The target was a plasmid stabilization protein from Sphingomonadaceae: MRSLRISARAQAQLRKISAYIARESGHRGLADAFRRRLVQKGRRLASFPGTLGTARTDLGPDIRSTPVANYILIFRYTADTVDVLAVLHASCDTIAHFEAG

The starting design was a 76-residue minibinder: SNKSVKELIKELFDIVVKGKKISEDIVDAYFMMFLSNLGKFTKSQIIKLKDLIKKERPELYEKHKDIINEILKKVS

Predicted starting complex, target first:
């Protein structure tokens, strides 16, 4: 079982996503639930004894992605961790946004 | 403010009935909330919401049918 790590960049992206949901829905509860769902996806990646997601060699060695709703978690496995590196909207140019930030 | 899950179901129902614009991300957030609170509503409430969405907004149904079906399976 691996530990979950969420980078400062991914934390900032989660905050922006939560703020967007809260603004557009008018409901902080929905925003909080959606943010928790995104984090829980990362926890499931860490608890699974194998590897999950799609290899993203276009983004770098050991980089993988998995969808949650209209967002994509960009992550990697290490021996003892799952590192969530970014959380991007599926409509983004993933390479450009991942490298820029 | 904490609205009950039953109130959120009625809200989404009303949004669909009135034909209001709503993003797919917001619809997904509603269903994520429902999935996280399975003991707080009835199967009938989700069936009515599903049937309305399928009739009035088939594109939203197709996008969300998997999470809708998961909810229906787990409340029964």
């Amino acid at each position: 079982m691996r530990s979950l790590r969420i980078s400062a960049r991914a934390q900032a992206q989660l905050r922006k996503i939560s703020a967007y949901i809260a603004r557009e829905s008018g409901h902080r509860g929905l925003a909080d639930a959606f943010r928790r769902r995104l984090v829980q996806k990362g926890r499931r990646l860490a608890s699974f004894p194998g590897t999950l997601g799609t290899a993203r060699t276009d983004l770098g060695p050991d980089i993988r992605s998995t969808p949650v709703a209209n967002y994509i978690l960009i992550f990697r496995y290490t021996a003892d961790t799952v590192d969530v590196l970014a959380v991007l909207h599926a409509s983004c140019d993933t390479i450009a946004h991942f490298e820029a930030g | 403010s904490n609205k009950s899950v039953k109130e959120l179901i009625k809200e989404l129902f009303d949004i669909v009935v009135k034909g209001k614009k709503i993003s797919e991300d917001i619809v997904d957030a509603y269903f994520m909330m429902f999935l996280s609170n399975l003991g707080k509503f009835t199967k009938s409430q989700i069936i009515k919401l599903k049937d309305l969405i399928k009739k009035e907004r088939p594109e939203l149904y197709e996008k969300h049918k998997d999470i809708i079906n998961e909810i229906l399976k787990k409340v029964s």

The target's site comprised helical residues (Tyr20, Ile21, Glu24, Ser25, Gly29, Leu30, Ala33, Phe34, Arg36, Arg37), loop residues (His27, Ala69, Asn70) and strand residues (Tyr71, His89). The binder approached it mainly through helix 2. All structures and effects below came from computer prediction, and none was measured. The starting design served as the first lead.

## Mutant 1: E11I

Binder Glu11, in helix 1, packed against and hydrogen-bonded to target His27. Replacing it with isoleucine was predicted to destabilize the complex greatly, leaving no reliable binding mode. Isoleucine's side chain cannot make that hydrogen bond, which may explain the loss.

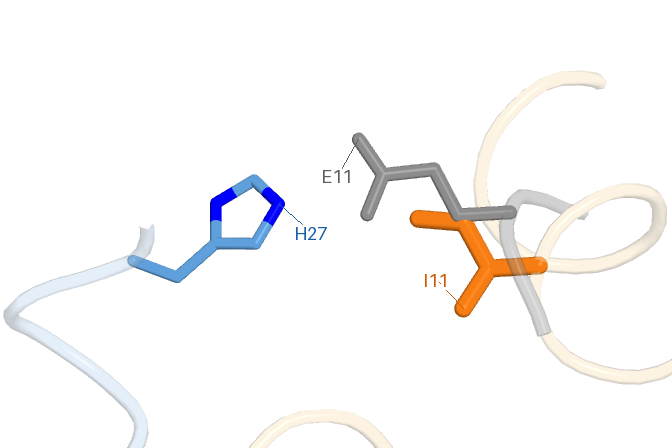
E11I beside target His27, with the old side chain gray, the new one orange and target residues blue. Only one of the repeated predictions is pictured each time, with dashes for its possible hydrogen bonds; the text goes by what most predictions agree on, which may be fewer bonds.

## Mutant 2: M32E

Binder Met32, in helix 2, lay against target Phe34 and Arg37. The glutamate mutant underperformed in silico. Glu32 kept both contacts and added a salt bridge to Arg37, but perhaps the ion pair did not repay the cost of stripping water from a charge beside an aromatic ring.

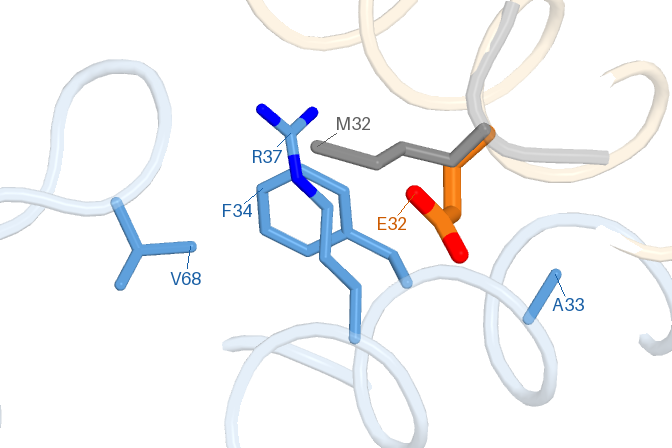
M32E with target Ala33, Phe34, Arg37 and Val68.

## Mutant 3: Y30D, L35T, K63Q

In binder helix 2, Tyr30 rested on target Leu30 and Leu35 grazed Arg37; in helix 4, Lys63 hydrogen-bonded to target Asn70. The mutant underperformed badly in silico and could not be placed with confidence. Aspartate is a poor partner for leucine, though any of the edits could have been responsible.

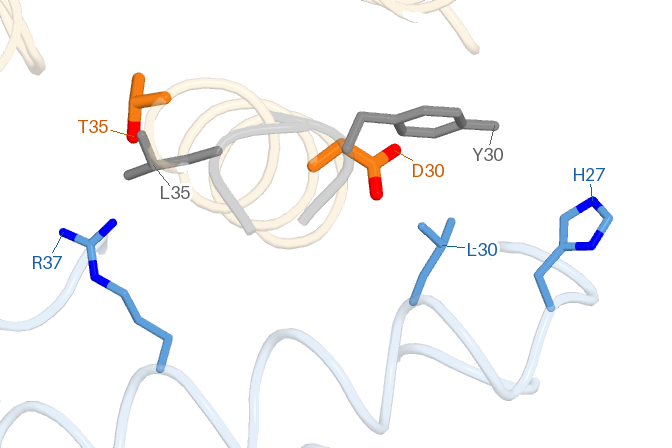
Y30D and L35T with target His27, Leu30 and Arg37.

## Mutant 4: E11H, K63T

These edits replaced binder Glu11 and Lys63, the hydrogen-bond partners of target His27 and Asn70. Together they were predicted to destabilize the complex, and its geometry became uncertain. Losing either bond might have contributed.

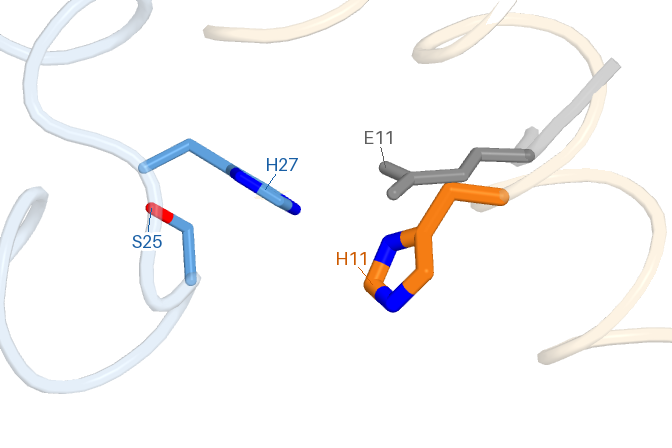
E11H with target Ser25 and His27.

## Mutant 5: I26L

Binder Ile26, in helix 2, nestled against target Ile21, Glu24 and Ser25. Leucine underperformed by a wide margin in silico, with no dependable pose. The two residues are isomers, so shape probably mattered: isoleucine branches at the beta carbon, leucine one carbon farther out.

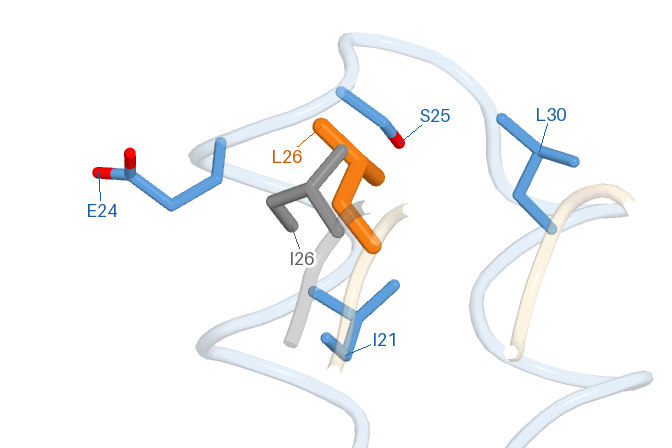
I26L with target Ile21, Glu24, Ser25 and Leu30.

## Mutant 6: D25I, Y30L, M32H

Binder Asp25, in helix 2, touched target Tyr20 and Tyr71 and hydrogen-bonded to Asn70 and His89. Binder Tyr30 met target Leu30, and Met32 met Phe34 and Arg37. The combination was predicted to be strongly destabilizing. No convincing arrangement emerged, and the three effects could not be separated.

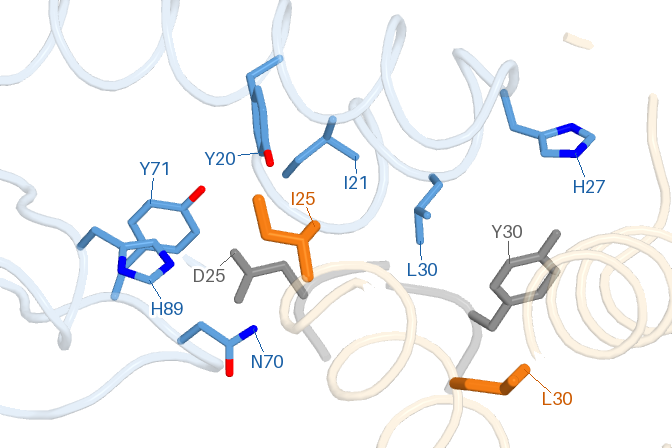
D25I and Y30L with target Tyr20, Leu30, Asn70, Tyr71 and His89.

## Mutant 7: A29G

Binder Ala29, in helix 2, sat against target Leu30 and Phe34. With glycine there, the design fell far behind the current lead in silico and lacked a trustworthy pose. Removing the methyl group probably cost both nonpolar packing and helix stability.

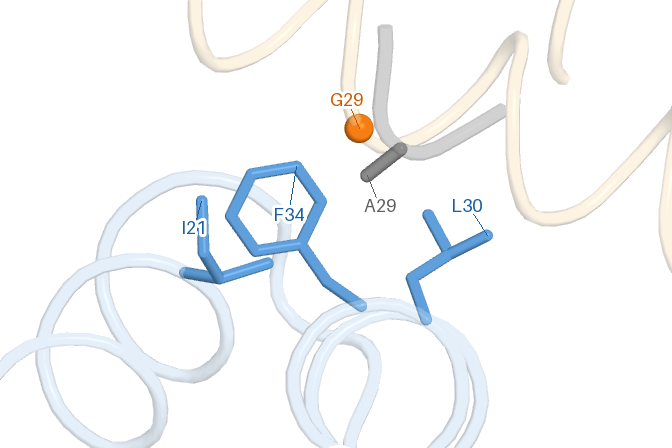
A29G, laid onto the earlier design's pose, with target Ile21, Leu30 and Phe34.

## Mutant 8: D25T

This edit alone replaced binder Asp25, the neighbor of target Tyr20, Asn70, Tyr71 and His89. It was predicted to stabilize the complex greatly, and the mutant became the current lead. Thr25 packed against Tyr20, Ile21 and Tyr71 and hydrogen-bonded to Tyr71. Binder Ile26 also reached target Tyr20, while Lys63 lost its bond to Asn70. Threonine likely suited this largely nonpolar patch by offering a methyl group and a hydroxyl without a charge.

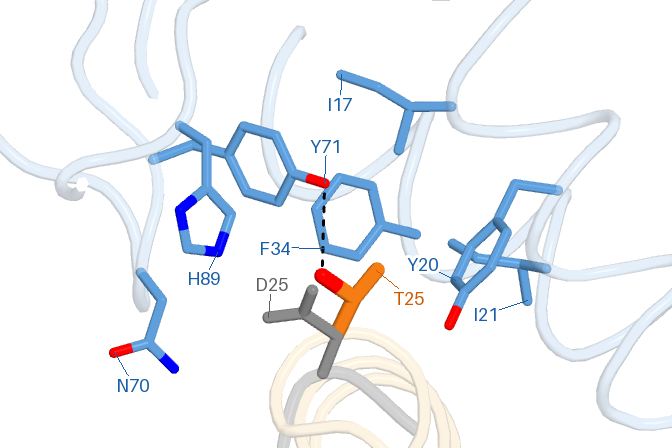
D25T with target Tyr20, Ile21, Asn70, Tyr71 and His89.

## Mutant 9: I26L

In the current lead, binder Ile26 touched target Tyr20, Ile21, Glu24 and Ser25. Leucine again underperformed heavily in silico. It kept Ile21 and Glu24 but lost Tyr20 and Ser25, supporting the idea that its shape fitted poorly.

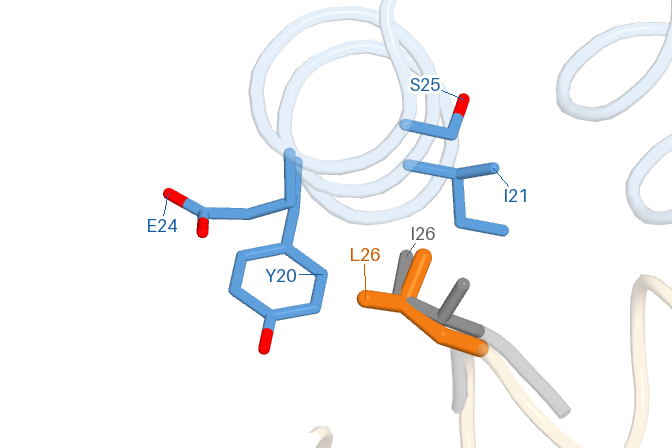
I26L with target Tyr20, Ile21, Glu24 and Ser25.

## Mutant 10: M33L, S36E

In binder helix 2, Met33 contacted target Gly29 and Leu30, while Ser36 only brushed Arg36. The double mutant outperformed the current lead in silico and replaced it. Leu33 packed against target Leu30 and Ala33; Glu36 touched Ala33 and formed a salt bridge with Arg36. Nonpolar fit, charge pairing or both could have helped.

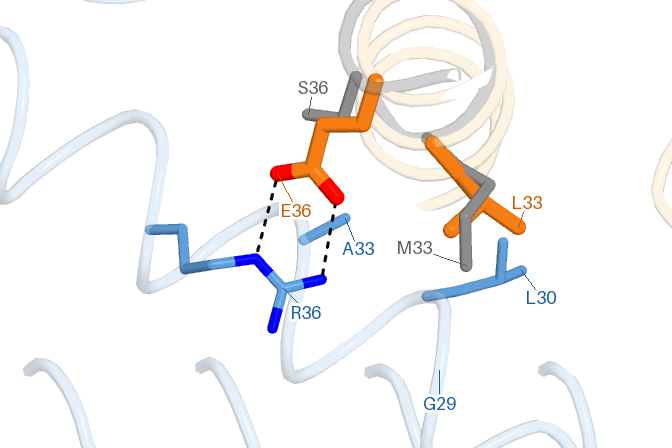
M33L and S36E with target Gly29, Leu30, Ala33 and Arg36.

## Mutant 11: L8I, I26K

Binder Leu8, in helix 1, leaned on target His27, and Ile26 lay among target Tyr20, Ile21, Glu24 and Ser25. The edits were predicted to destabilize the complex severely, and its arrangement was unresolved. A long, charged lysine plausibly disrupted the packing, but L8I may have contributed.

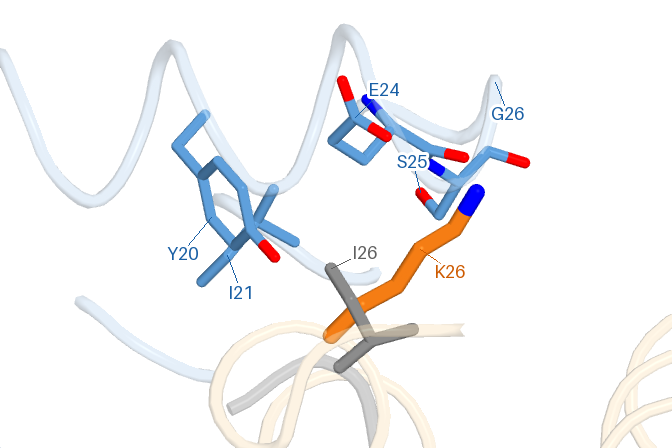
I26K, laid onto the earlier design's pose, with target Tyr20, Ile21, Glu24 and Ser25.

## Mutant 12: E11M, L33K

Binder Glu11 bonded to target His27, and Leu33 covered target Leu30 and Ala33. This mutant underperformed sharply in silico, without a credible pose. Removing a hydrogen-bond partner and placing charge on a nonpolar surface were both possible causes.

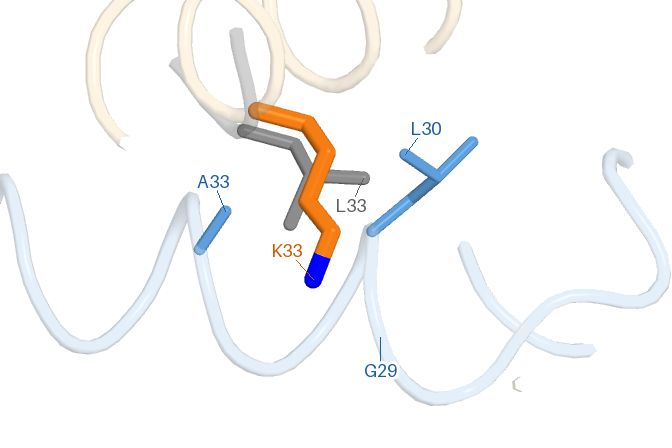
L33K with target Gly29, Leu30 and Ala33.

## Mutant 13: A29I, E36Q

Binder Ala29 now touched target Ile21 and Leu30, while Glu36 contacted Ala33 and paired with Arg36. Strong destabilization was predicted, and the binder's position was uncertain. Isoleucine may have crowded a tight space, and neutral glutamine could not preserve the salt bridge.

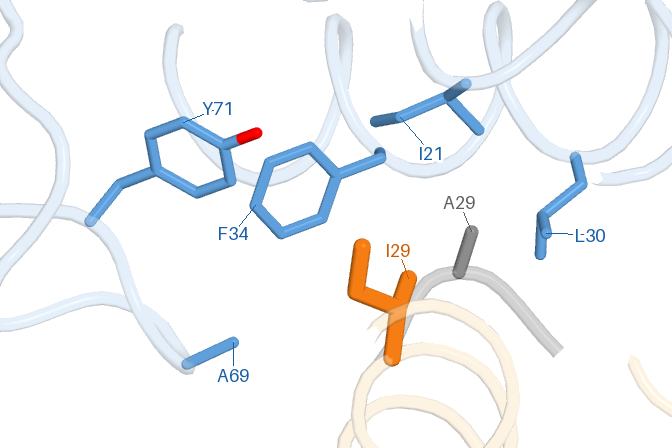
A29I with target Ile21, Leu30 and Phe34.

## Mutant 14: M32A

Binder Met32 lay across target Ala33, Phe34 and Arg37. Shortening it to alanine was predicted to stabilize the complex, giving a new lead. Ala32 retained Ala33 and Arg37. Binder Thr25 and Asp28 gained contact with target Phe34, and Asp28 formed a salt bridge with Arg37. Asp28 also lost a hydrogen bond to target Asn70, and binder Glu70 lost its salt bridge to Arg37. A small, neutral residue, unlike the earlier glutamate, may have let helix 2 settle more favorably.

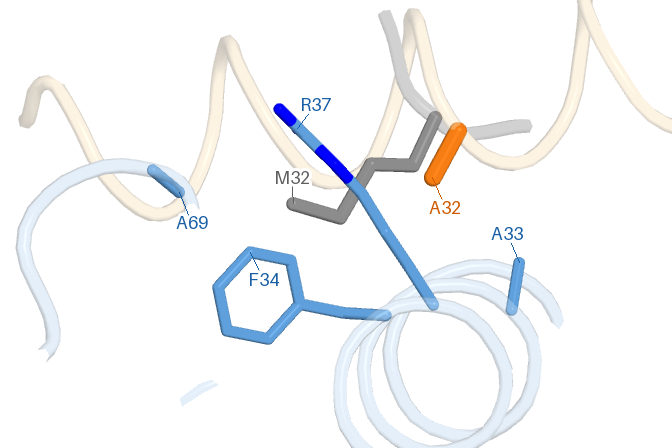
M32A with target Ala33, Phe34, Arg37 and Ala69.

## Mutant 15: L8V, D28S, L33F

Binder Leu8 touched target His27, and Leu33 met target Leu30 and Ala33. Binder Asp28, in helix 2, contacted Phe34 and Ala69 and paired with Arg37. The mutant roughly matched the current lead in silico and was not retained. Val8 merely skimmed target Leu30, Ser28 kept only Phe34, and Phe33 added Gly29. Binder Thr25 traded target Phe34 for a hydrogen bond to Tyr71, while Ala32 picked up Phe34. Gains and losses may have canceled.

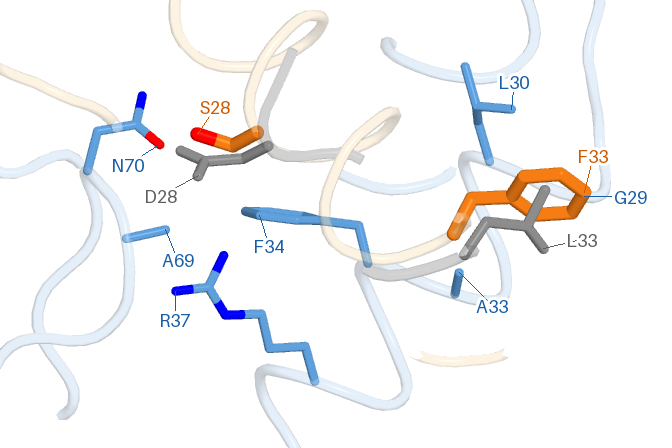
D28S and L33F with target Gly29, Leu30, Ala33, Phe34, Arg37 and Ala69.

## Mutant 16: V17A

Binder Val17, in helix 1, had no persistent contact with the target. Alanine left predicted stability about the same, and the current lead stayed. Ala17 likewise made no lasting contact, which probably explained the indifference.

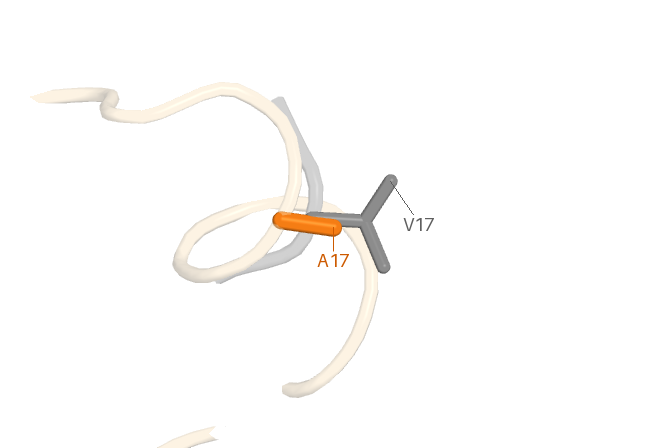
V17A, with no target residue close enough to be drawn.

## Mutant 17: L8Q, Y30F

Binder Leu8 packed against target His27, and Tyr30 against target Leu30. The pair of edits underperformed in silico. Gln8 hydrogen-bonded to His27, but binder Lys3 and Glu11 lost hold of it, and Phe30 scarcely reached Leu30. Binder Leu12 gained contact with His27 and Leu30, and Asp28 formed a backbone-mediated hydrogen bond with target Arg37. These additions apparently did not compensate.

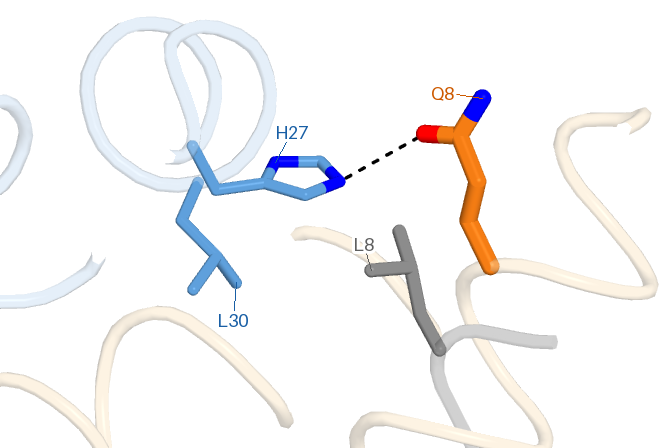
L8Q with target His27 and Leu30.

## Mutant 18: I26V, D28L, K73S

Binder Ile26 touched target Tyr20, Ile21, Glu24 and Ser25, while Asp28 contacted Phe34 and Ala69 and paired with Arg37. Binder Lys73, in helix 4, had no steady partner on the target. The mutant outperformed the current lead in silico, and all three edits were carried forward.

Val26 only grazed Tyr20, Glu24 and Ser25, and Ser73 stayed clear. Leu28 gave up the salt bridge but packed against Phe34, Ala69 and Asn70. That packing may have helped, and valine preserved beta branching, but no edit was tested alone.

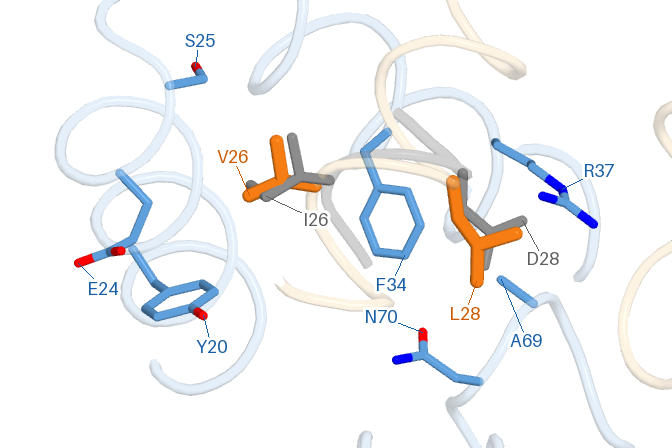
D28L and I26V with target Tyr20, Glu24, Ser25, Phe34, Ala69 and Asn70.

## Mutant 19: L33F

Binder Leu33 rested on target Leu30 and Ala33. Phenylalanine performed about equally in silico, so leucine stayed. Phe33 kept both contacts and added Gly29, suggesting room for a larger nonpolar group but little benefit from it.

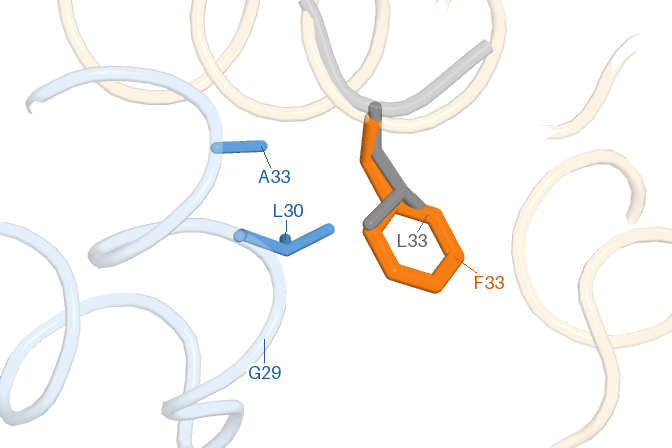
L33F with target Gly29, Leu30 and Ala33.

## The best design and what the target favored

The best design was mutant 18, carrying D25T, I26V, D28L, M32A, M33L, S36E and K73S: SNKSVKELIKELFDIVVKGKKISETVVLAYFALFLENLGKFTKSQIIKLKDLIKKERPELYEKHKDIINEILSKVS

It far outperformed the starting design in silico, with a confidently predicted interface.

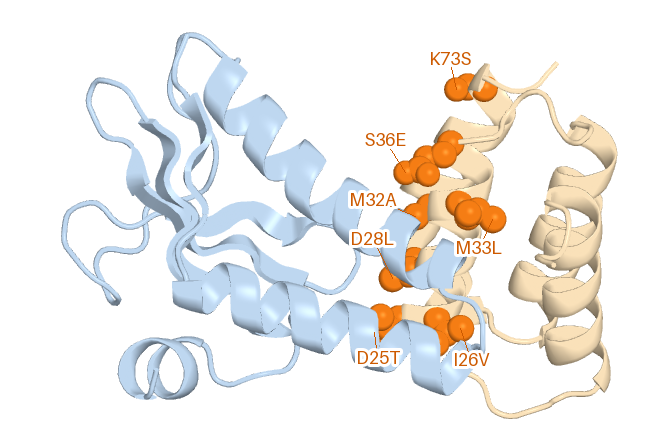
The final complex, with the target pale blue, the binder pale orange and side chains differing from the start shown as orange spheres.

The predictions favored a largely nonpolar face on binder helix 2. Threonine at 25 gave the clearest gain, ultimately packing against target Tyr20, Ile21 and Phe34 and hydrogen-bonding to Asn70. Alanine suited 29 and 32. Position 26 accepted beta-branched isoleucine or valine, and 33 accepted leucine or phenylalanine. Leu28, against target Phe34 and Ala69, and Tyr30, against target Leu30, completed this face.

Polar contacts flanked it: binder Glu11 with target His27, and Glu36 with target Arg36. Every mutant that replaced either glutamate fared worse, although only E11I isolated the effect.

The predictions argued against leucine at 26, glycine at 29 and glutamate at 32. Less certainly, since other edits accompanied them, they disfavored bulk at 29 and charge at 26, 30 or 33. A salt bridge to target Arg37 was neither sufficient nor necessary for a predicted gain.